The target was 2-oxoglutarate dehydrogenase from Burkholderia, an enzyme of the citric acid cycle; the sequence used here may cover only one domain of it. The binder was a nanobody of 121 residues. Every structure and every binding outcome described below was estimated by computation, and none has been measured.

Target sequence: MQVQDLTGASLDDWVAVAEGHDAPRADASGCTSIRSAGGAPAPFAPSTSWTDGGPIVERLPFAAFERDGGHGAWRAVLHRAVPAAGERCTFNQSGSTLLIAAMRTLVASTFGDDVPDLDMARPR

Starting nanobody, the first template: QVQLVESGGGLVQPGGSLRLSCAASGITSDFYFMGWYRQAPGKQRELVARSTFNGIINYADSVKGRFTISRDNDKSTVYLQMNSLKPEDTAVYYCNIVWVDSEDGELSSSWGQGTQVTVSS

Modelled complex:
């Protein structure tokens, strides 16, 4: 699956992995859940919740958030060091909201433009 | 069930080197990635190095140029070569594996028990 197509719980699951959280699991409602160190599962929805997504956006070196004036989409631009390249690389993804664009860009900067499908066996 | 066996930690003087290894067993997925995290006393666990299935390697800024992650896919093993060690590298180092479970299509992860690295002047 292309990272540009990630949304909802699938996007939030990959963000959880990128952020180093324990294995994300769907809760009874199909929403992403993560565990604090040794703690109970907690909701984690960085692509739709500013409480979860805001700290990530603030911490990472996003260079720009751009609105597509005619289409209502957002594009997030992140500069990140990539060891194989020897210099900082530019990553960008689009989304219908700023958080979706930002979280897709984080995932692309971490795993590349493609990730395995998460829904091959059952609905989420 | 996926299990991780870590080795290679220990006590070393500043400027020294250590090589950590982590072997995974029980993997049934072709899509997995492994890495190293560390946790110093009183601090949050942080990423050190991660090797993804797309060949992208992530390093923490604090270890860049000093640590090198490598993989042996035939043995499902990841290594962390740690050079020019500093007292601030003192921590418990954890191996991590993340994979897509083929039965439910969800992400799964496993953590090693950790290996202590101590850099003492």
């Amino acid at each position: 699956m292309q990272v540009q197509d990630l949304t909802g719980a699938s996007l939030d699951d990959w963000v959880a992995v990128a952020e180093g959280h324990d294995a994300p699991r769907a809760d009874a409602s199909g929403c992403t859940s993560i565990r604090s160190a040794g703690g109970a599962p907690a909701p984690f929805a960085p692509s739709t919740s500013w409480t979860d997504g805001g700290p990530i956006v603030e911490r990472l070196p996003f260079a720009a958030f751009e609105r597509d004036g005619g289409h209502g989409a957002w594009r997030a631009v992140l500069h990140r060091a990539v060891p194989a390249a020897g210099e900082r690389c530019t990553f960008n993804q689009s989304g219908s909201t700023l958080l979706i664009a930002a979280m897709r860009t984080l995932v692309a900067s971490t795993f590349g433009d493609d990730v395995p499908d998460l829904d091959m066996a059952r609905p989420r | 069930q996926v299990q991780l066996v870590e080795s290679g930690g220990g006590l070393v003087q500043p400027g020294g080197s250590l090589r950590l290894s982590c072997a995974a067993s029980g993997i049934t997925s072709d899509f997995y990635f492994m890495g190293w995290y560390r946790q110093a006393p009183g601090k949050q666990r942080e990423l050190v190095a991660r090797s993804t299935f797309n060949g992208i390697i992530n390093y923490a800024d604090s270890v860049k140029g000093r640590f090198t992650i490598s993989r042996d896919n035939d043995k499902s093993t990841v290594y962390l070569q740690m050079n020019s060690l500093k007292p601030e590298d003192t921590a418990v180092y954890y191996c991590n594996i993340v994979w897509v479970d083929s039965e439910d299509g969800e992400l799964s992860s496993s953590w090693g028990q950790g290996t202590q690295v101590t850099v003492s002047s």

Residues were counted sequentially along each chain, not by an antibody numbering scheme. The site on the target combined a helix around Trp14 and Val17, the loop from Gly20 to Pro24, a strand edge at Arg25 and Ala26, and a second helix ending at Phe111, which ran into a loop reaching Asp119. It offered greasy patches (Trp14, Val17, Phe111, Pro116, Leu118) interspersed with acidic residues (Asp13, Asp22, Asp114, Asp119). For the starting nanobody, the modelling gave no trustworthy placement on this surface, so what its residues touched was unknown.

## Mutant 1: F53L and L107A

The first mutant trimmed two greasy side chains, Phe53 in CDR2 and Leu107 in CDR3. Neither had a known partner on the target. The pair was predicted to be harmful, and the template stayed as it was. No reliable placement emerged, so contacts could not explain the result; less greasy surface is one possible reason.

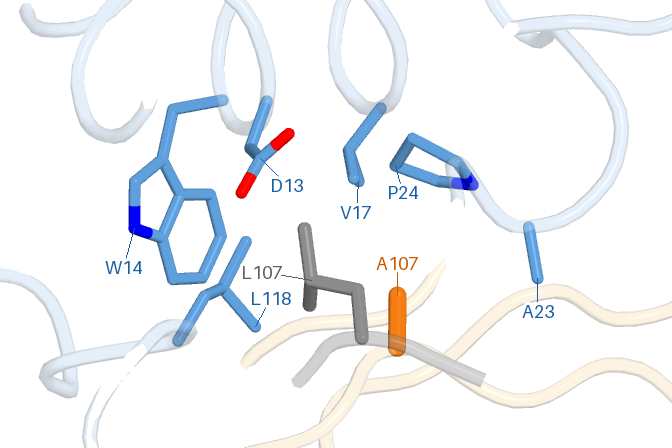
Close-up of L107A, with the old side chain in gray, the new one in orange and target residues, including Trp14, Val17 and Leu118, in blue. These views use one predicted model apiece and draw its polar contacts as dashes; some don't hold up in repeat predictions, and the text doesn't count them.

## Mutant 2: E106D and S109T

Both replacements sat in CDR3. Glu106 became Asp, keeping its negative charge on a shorter side chain, and Ser109 became Thr, gaining a methyl group. The old contacts were again unknown. This mutant, too, was predicted to be harmful and was dropped. Its placement was equally uncertain, leaving the cause open.

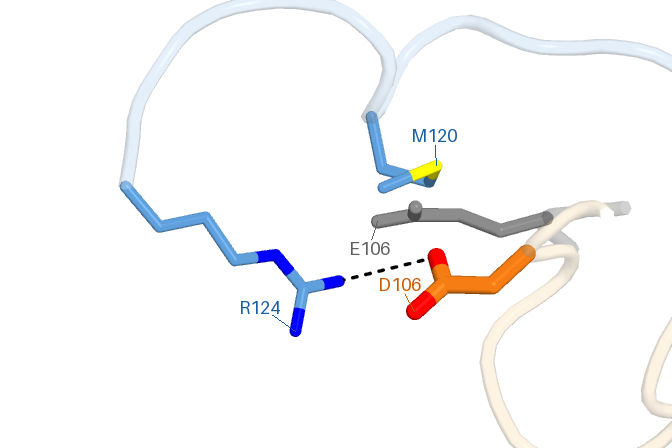
Close-up of E106D near target residues Met120 and Arg124, with the old binder laid onto the new pose.

## Mutant 3: F31Y and N58T

Here Phe31 in CDR1 gained a hydroxyl as Tyr, while Asn58 in CDR2 lost its amide as Thr. What either had touched could not be said. The combination was predicted to be harmful, so the template did not change. With no dependable contacts before or after, the two replacements could not be told apart.

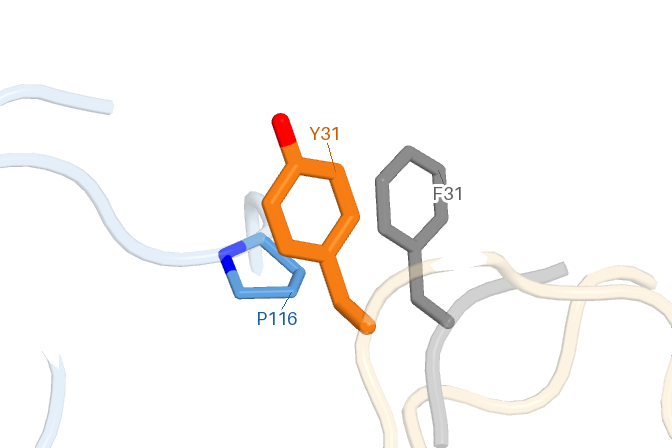
Close-up of F31Y beside target residue Pro116.

## Mutant 4: E106D and S109N

E106D returned, this time with Asn at position 109. The template still gave no contacts for either residue. The prediction was harmful once more, and neither replacement was kept. Two different partners had now accompanied Asp106 to a poorer outcome, which raised suspicion about the shorter acid without proving it.

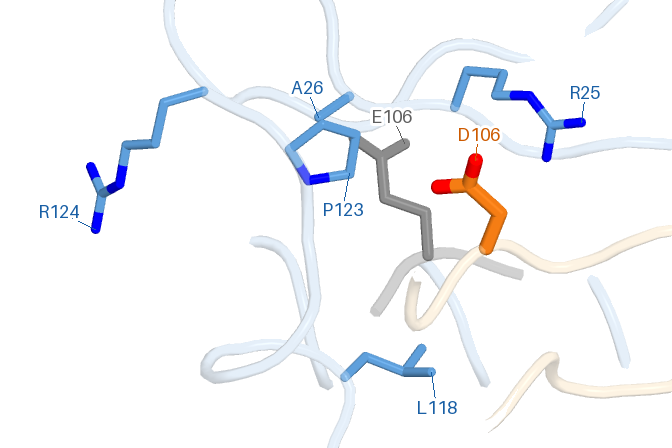
Close-up of E106D, with target residues Arg25, Ala26, Leu118, Pro123 and Arg124 drawn.

## Mutant 5: G105Y and S109F

Two aromatic rings entered CDR3, one at Gly105, which had no side chain, and one at Ser109, which had a small polar one. Their surroundings in the template were unknown. Together they were predicted to be harmless, about level with the template, and were not carried forward. The placement remained unreliable, so the contacts offered no explanation.

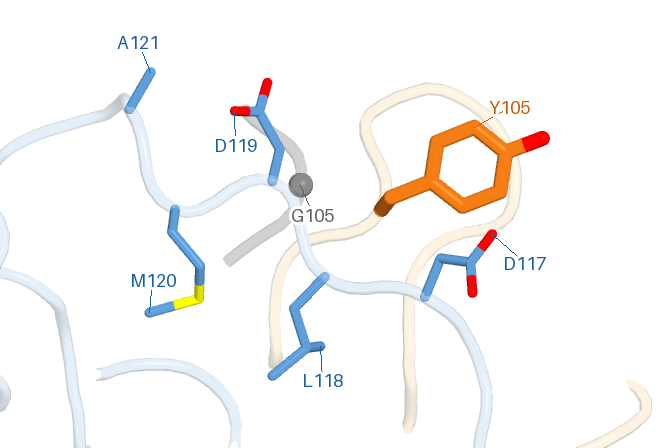
Close-up of G105Y near target residues Asp117, Leu118, Asp119, Met120 and Ala121.

## Mutant 6: I56P and N58T

In CDR2, greasy Ile56 became rigid Pro, and N58T was tried again. Neither original residue had an established contact. The mutant was predicted to be harmful, and the template stood. Pro may have constrained the loop, but with Thr58 present as well and no dependable placement, that is only a guess.

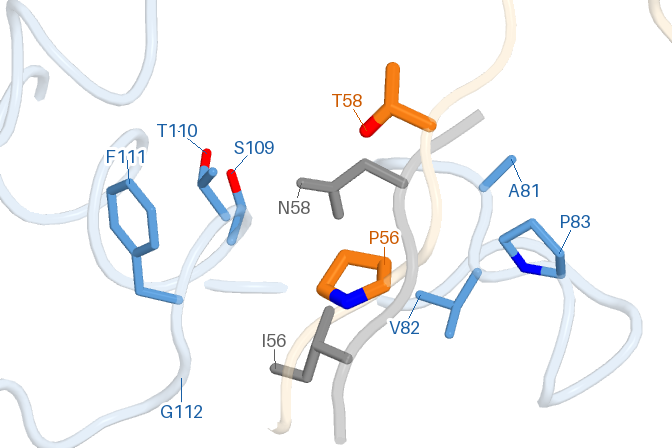
Close-up of I56P and N58T, with target residues Val82, Pro83, Thr110 and Phe111 among those drawn.

## Mutant 7: R50L and G105Y

Arg50 in CDR2 exchanged its positive charge for a greasy Leu, alongside a second appearance of G105Y. The template gave no reliable contacts for either position. This was predicted to be harmful, and both were discarded. As Tyr105 had looked neutral in other company, loss of the Arg was the likelier culprit, though the pairing left doubt.

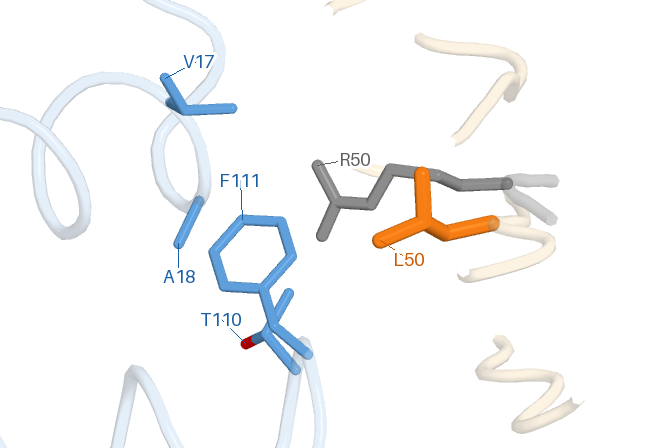
Close-up of R50L near target residues Val17, Ala18, Thr110 and Phe111.

## Mutant 8: F33L and I56F

Phe33 in CDR1 shrank to Leu, while Ile56 in CDR2 grew into an aromatic Phe. Nothing was known of what the old pair had touched. The mutant was predicted to be very helpful, and both replacements entered the template. A believable placement now appeared: Leu33 rested against the target's Phe111, and Phe56 spread over Phe91, Ser109, Thr110, Phe111 and Gly112. The broad ring probably suited this greasy patch, although the pair was never separated.

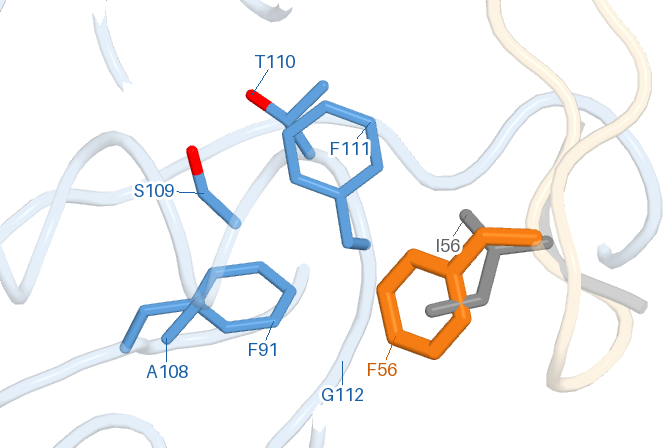
Close-up of I56F, with target residues Phe91, Ala108, Ser109, Thr110, Phe111 and Gly112 drawn.

## Mutant 9: V98I and G105Y

Val98 in CDR3 had lain against the target's Val17, and Gly105 had joined its backbone to that of Asp119 by a hydrogen bond. One became Ile, the other Tyr. Again the pair was predicted to be very helpful, and it joined the template. Ile98 only grazed Val17, His21 and Ala23, whereas Tyr105 kept the backbone bond and covered Leu118 and Asp119. The added ring is the likelier source of the gain, but V98I was not tested alone. Elsewhere, the binder's Thr52 and Ser109 gained hydrogen bonds to Thr110 and Asp22, while Arg50 lost one to Ala18.

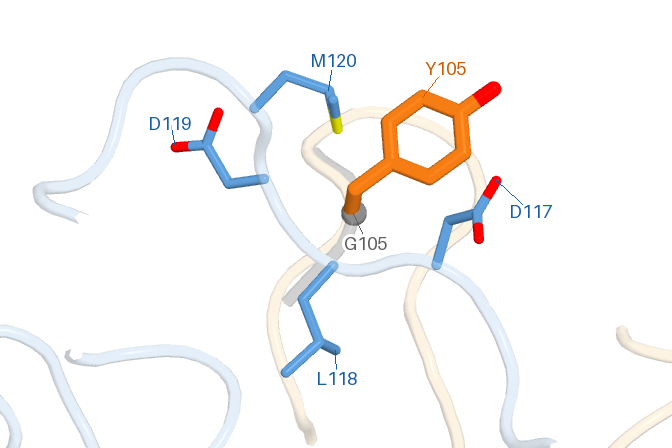
Close-up of G105Y near target residues Asp117, Leu118, Asp119 and Met120.

## Mutant 10: L33D and Y59K

Leu33 had rested on the target's Phe111, and Tyr59 in CDR2 on Pro83. The replacements put a negative charge at the first position and a positive one at the second. Together they were predicted to be very harmful, so the template was retained. The believable placement vanished. Charges probably fitted poorly where greasy contacts had been, though the blame could not be divided.

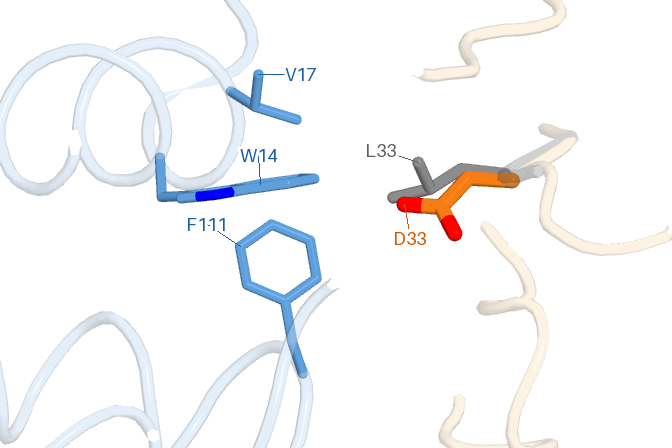
Close-up of L33D, laid onto the earlier design's pose, with target residues Trp14, Val17 and Phe111 drawn.

## Mutant 11: F56V and L107F

Phe56 had covered Phe91 and the stretch from Ser109 to Gly112. Leu107 had touched Asp13, Trp14, Pro24 and Leu118, with its backbone hydrogen-bonded to Arg25. Val and Phe took their places. This was predicted to be very harmful, and neither stayed. Phe107 reached two more target residues, Val17 and Ala23, but lost the Arg25 bond, while Val56 kept only Thr110. Val was probably too small to fill the space left by Phe.

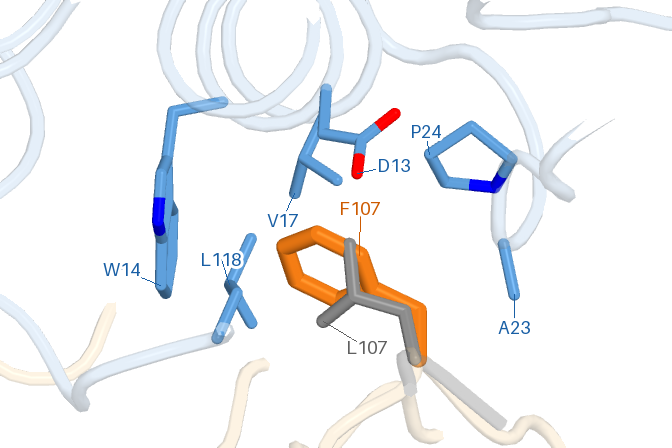
Close-up of L107F, with target residues Asp13, Trp14, Val17, Ala23, Pro24 and Leu118 drawn.

## Mutant 12: N54G and I57H

The side chain of Asn54 in CDR2 had formed hydrogen bonds to the target backbone at Phe111 and Asp114; neighboring Ile57 had merely grazed Pro83. They became Gly and His. The mutant was predicted to be very harmful, and the template was untouched. The binder shifted, and neither new residue held a lasting contact. Gly has no side chain with which to replace the lost hydrogen bonds, a plausible reason, though I57H may have contributed.

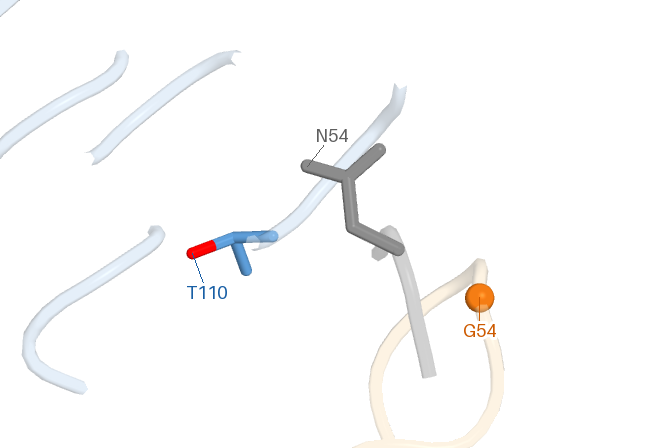
Close-up of N54G near target residue Thr110, with the old binder laid onto the new pose.

## Mutant 13: F31Y and F56I

Phe31 had leaned on the target's Pro116, and Phe56 had kept its wide greasy footprint. Tyr and Ile replaced them. The outcome was predicted to be harmful, though less severely than for the previous mutant, and neither was adopted. Tyr31 still met Pro116, but Ile56 retained only Phe111. The smaller, non-aromatic side chain probably cost contact area.

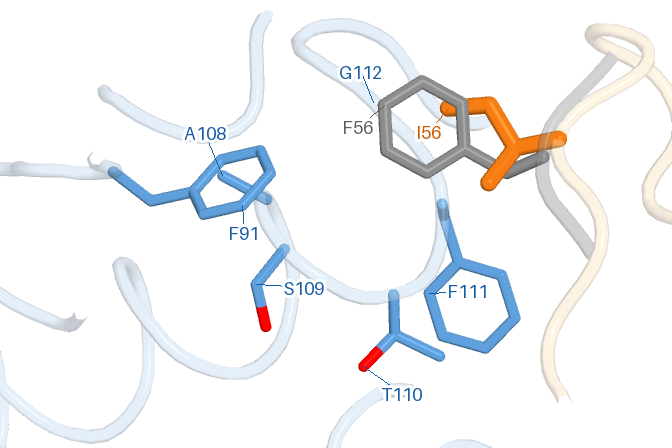
Close-up of F56I, with target residues Phe91, Ala108, Ser109, Thr110, Phe111 and Gly112 drawn.

## Mutant 14: R50K and S108L

Arg50 had used its side chain to touch Val17 and hydrogen-bond to that residue's backbone, while Ser108 in CDR3 had only brushed Ala23 and Arg25. Lys and Leu were substituted. The pair was predicted to be very harmful and was set aside. No trustworthy placement survived. Lys preserved the charge but not Arg's larger hydrogen-bonding group, which may have mattered; S108L could also have contributed.

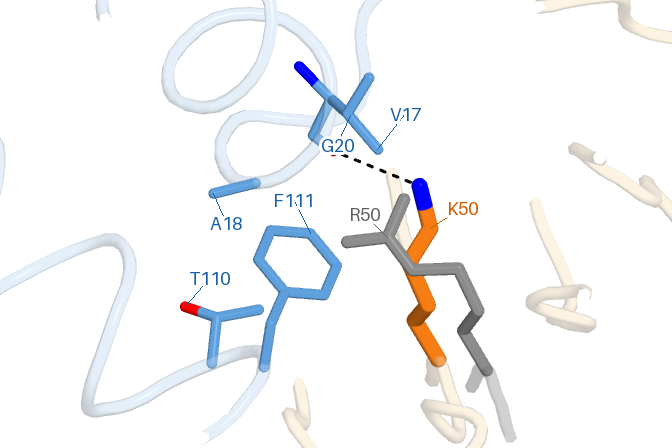
Close-up of R50K near target residues Val17, Ala18, Gly20, Thr110 and Phe111.

## Mutant 15: F56I and N58D

F56I came back, joined by a negative charge at Asn58, whose side chain had hydrogen-bonded to the backbone of Thr110. The result was predicted to be very harmful, and the template held. Asp58 formed a salt bridge with the target's Arg80, but Ile56 kept only Thr110 and Phe111. The new charge pairing apparently did not make up for the contacts lost.

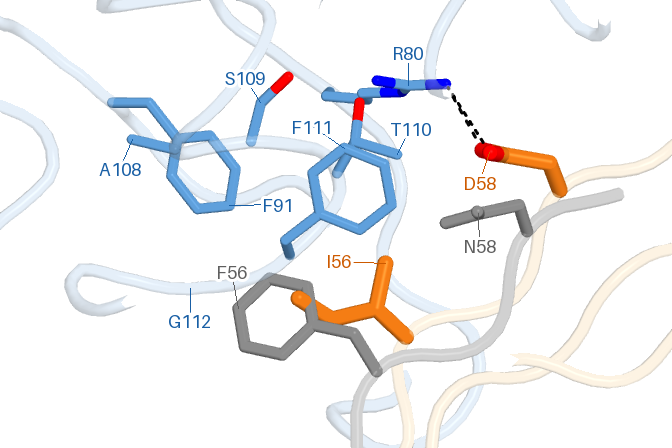
Close-up of F56I and N58D, with target residues Arg80, Phe91, Thr110 and Phe111 among those drawn.

## Mutant 16: G55S and S102D

Gly55 in CDR2 and Ser102 in CDR3 had no lasting contact with the target. They became Ser and Asp. This pair was predicted to be helpful, and both joined the template. Ser55 just brushed Ala84, and Asp102 still touched nothing. Nearby, Asn54 gained a hydrogen bond to Asp114 and Phe56 reached Val82, while Thr52 lost its bond to Thr110. These small changes do not fully explain the gain.

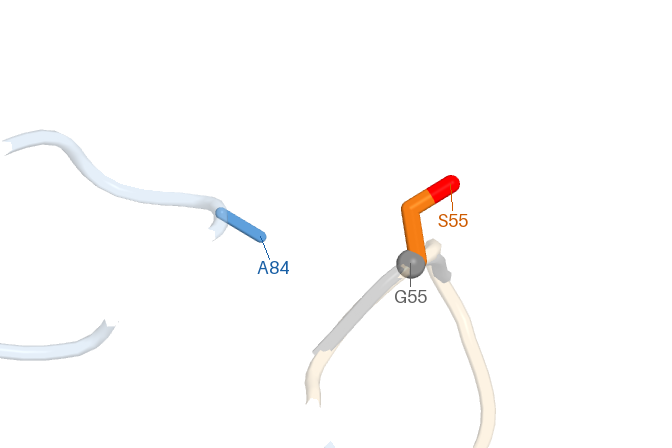
Close-up of G55S beside target residue Ala84.

## Closing remarks

The template after mutant 16 was the best design overall, predicted to be far better than the starting nanobody. It carried F33L, G55S, I56F, V98I, S102D and G105Y.

Final nanobody: QVQLVESGGGLVQPGGSLRLSCAASGITSDFYLMGWYRQAPGKQRELVARSTFNSFINYADSVKGRFTISRDNDKSTVYLQMNSLKPEDTAVYYCNIIWVDDEDYELSSSWGQGTQVTVSS

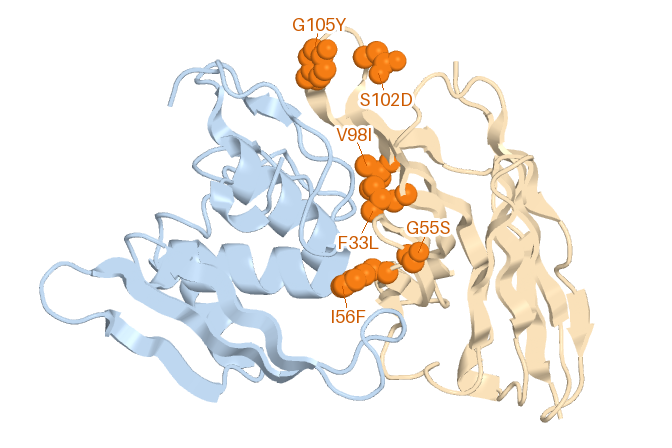
The whole final complex, with the target in pale blue, the binder in pale orange and the side chains that differ from the start as orange spheres.

The predictions favored a broad aromatic side chain at binder position 56, set against Phe91 and the Ser109 to Gly112 stretch. Ile, Val and Pro all appeared in poorer mutants, though always in company. Position 33 seemed to want a modest greasy residue facing Phe111, not a charge. Arg50 and Asn54 were best left alone, since their side chains bonded to the target's backbone, and Asn58 looked similar: neither Thr nor Asp served in its place.

In CDR3, Tyr105 suited Leu118 and Asp119 once the placement was settled. Leu107 sat between Trp14, Pro24 and Leu118, and neither a smaller nor a larger replacement came out ahead. Glu106, which paired with Arg25 in the final model, seemed preferable to Asp. Because replacements came in pairs, each of these lessons remains a computed tendency. What the predictions advised against was shrinking the greasy anchors, putting charges among them, or giving up the side chains that held the target's backbone.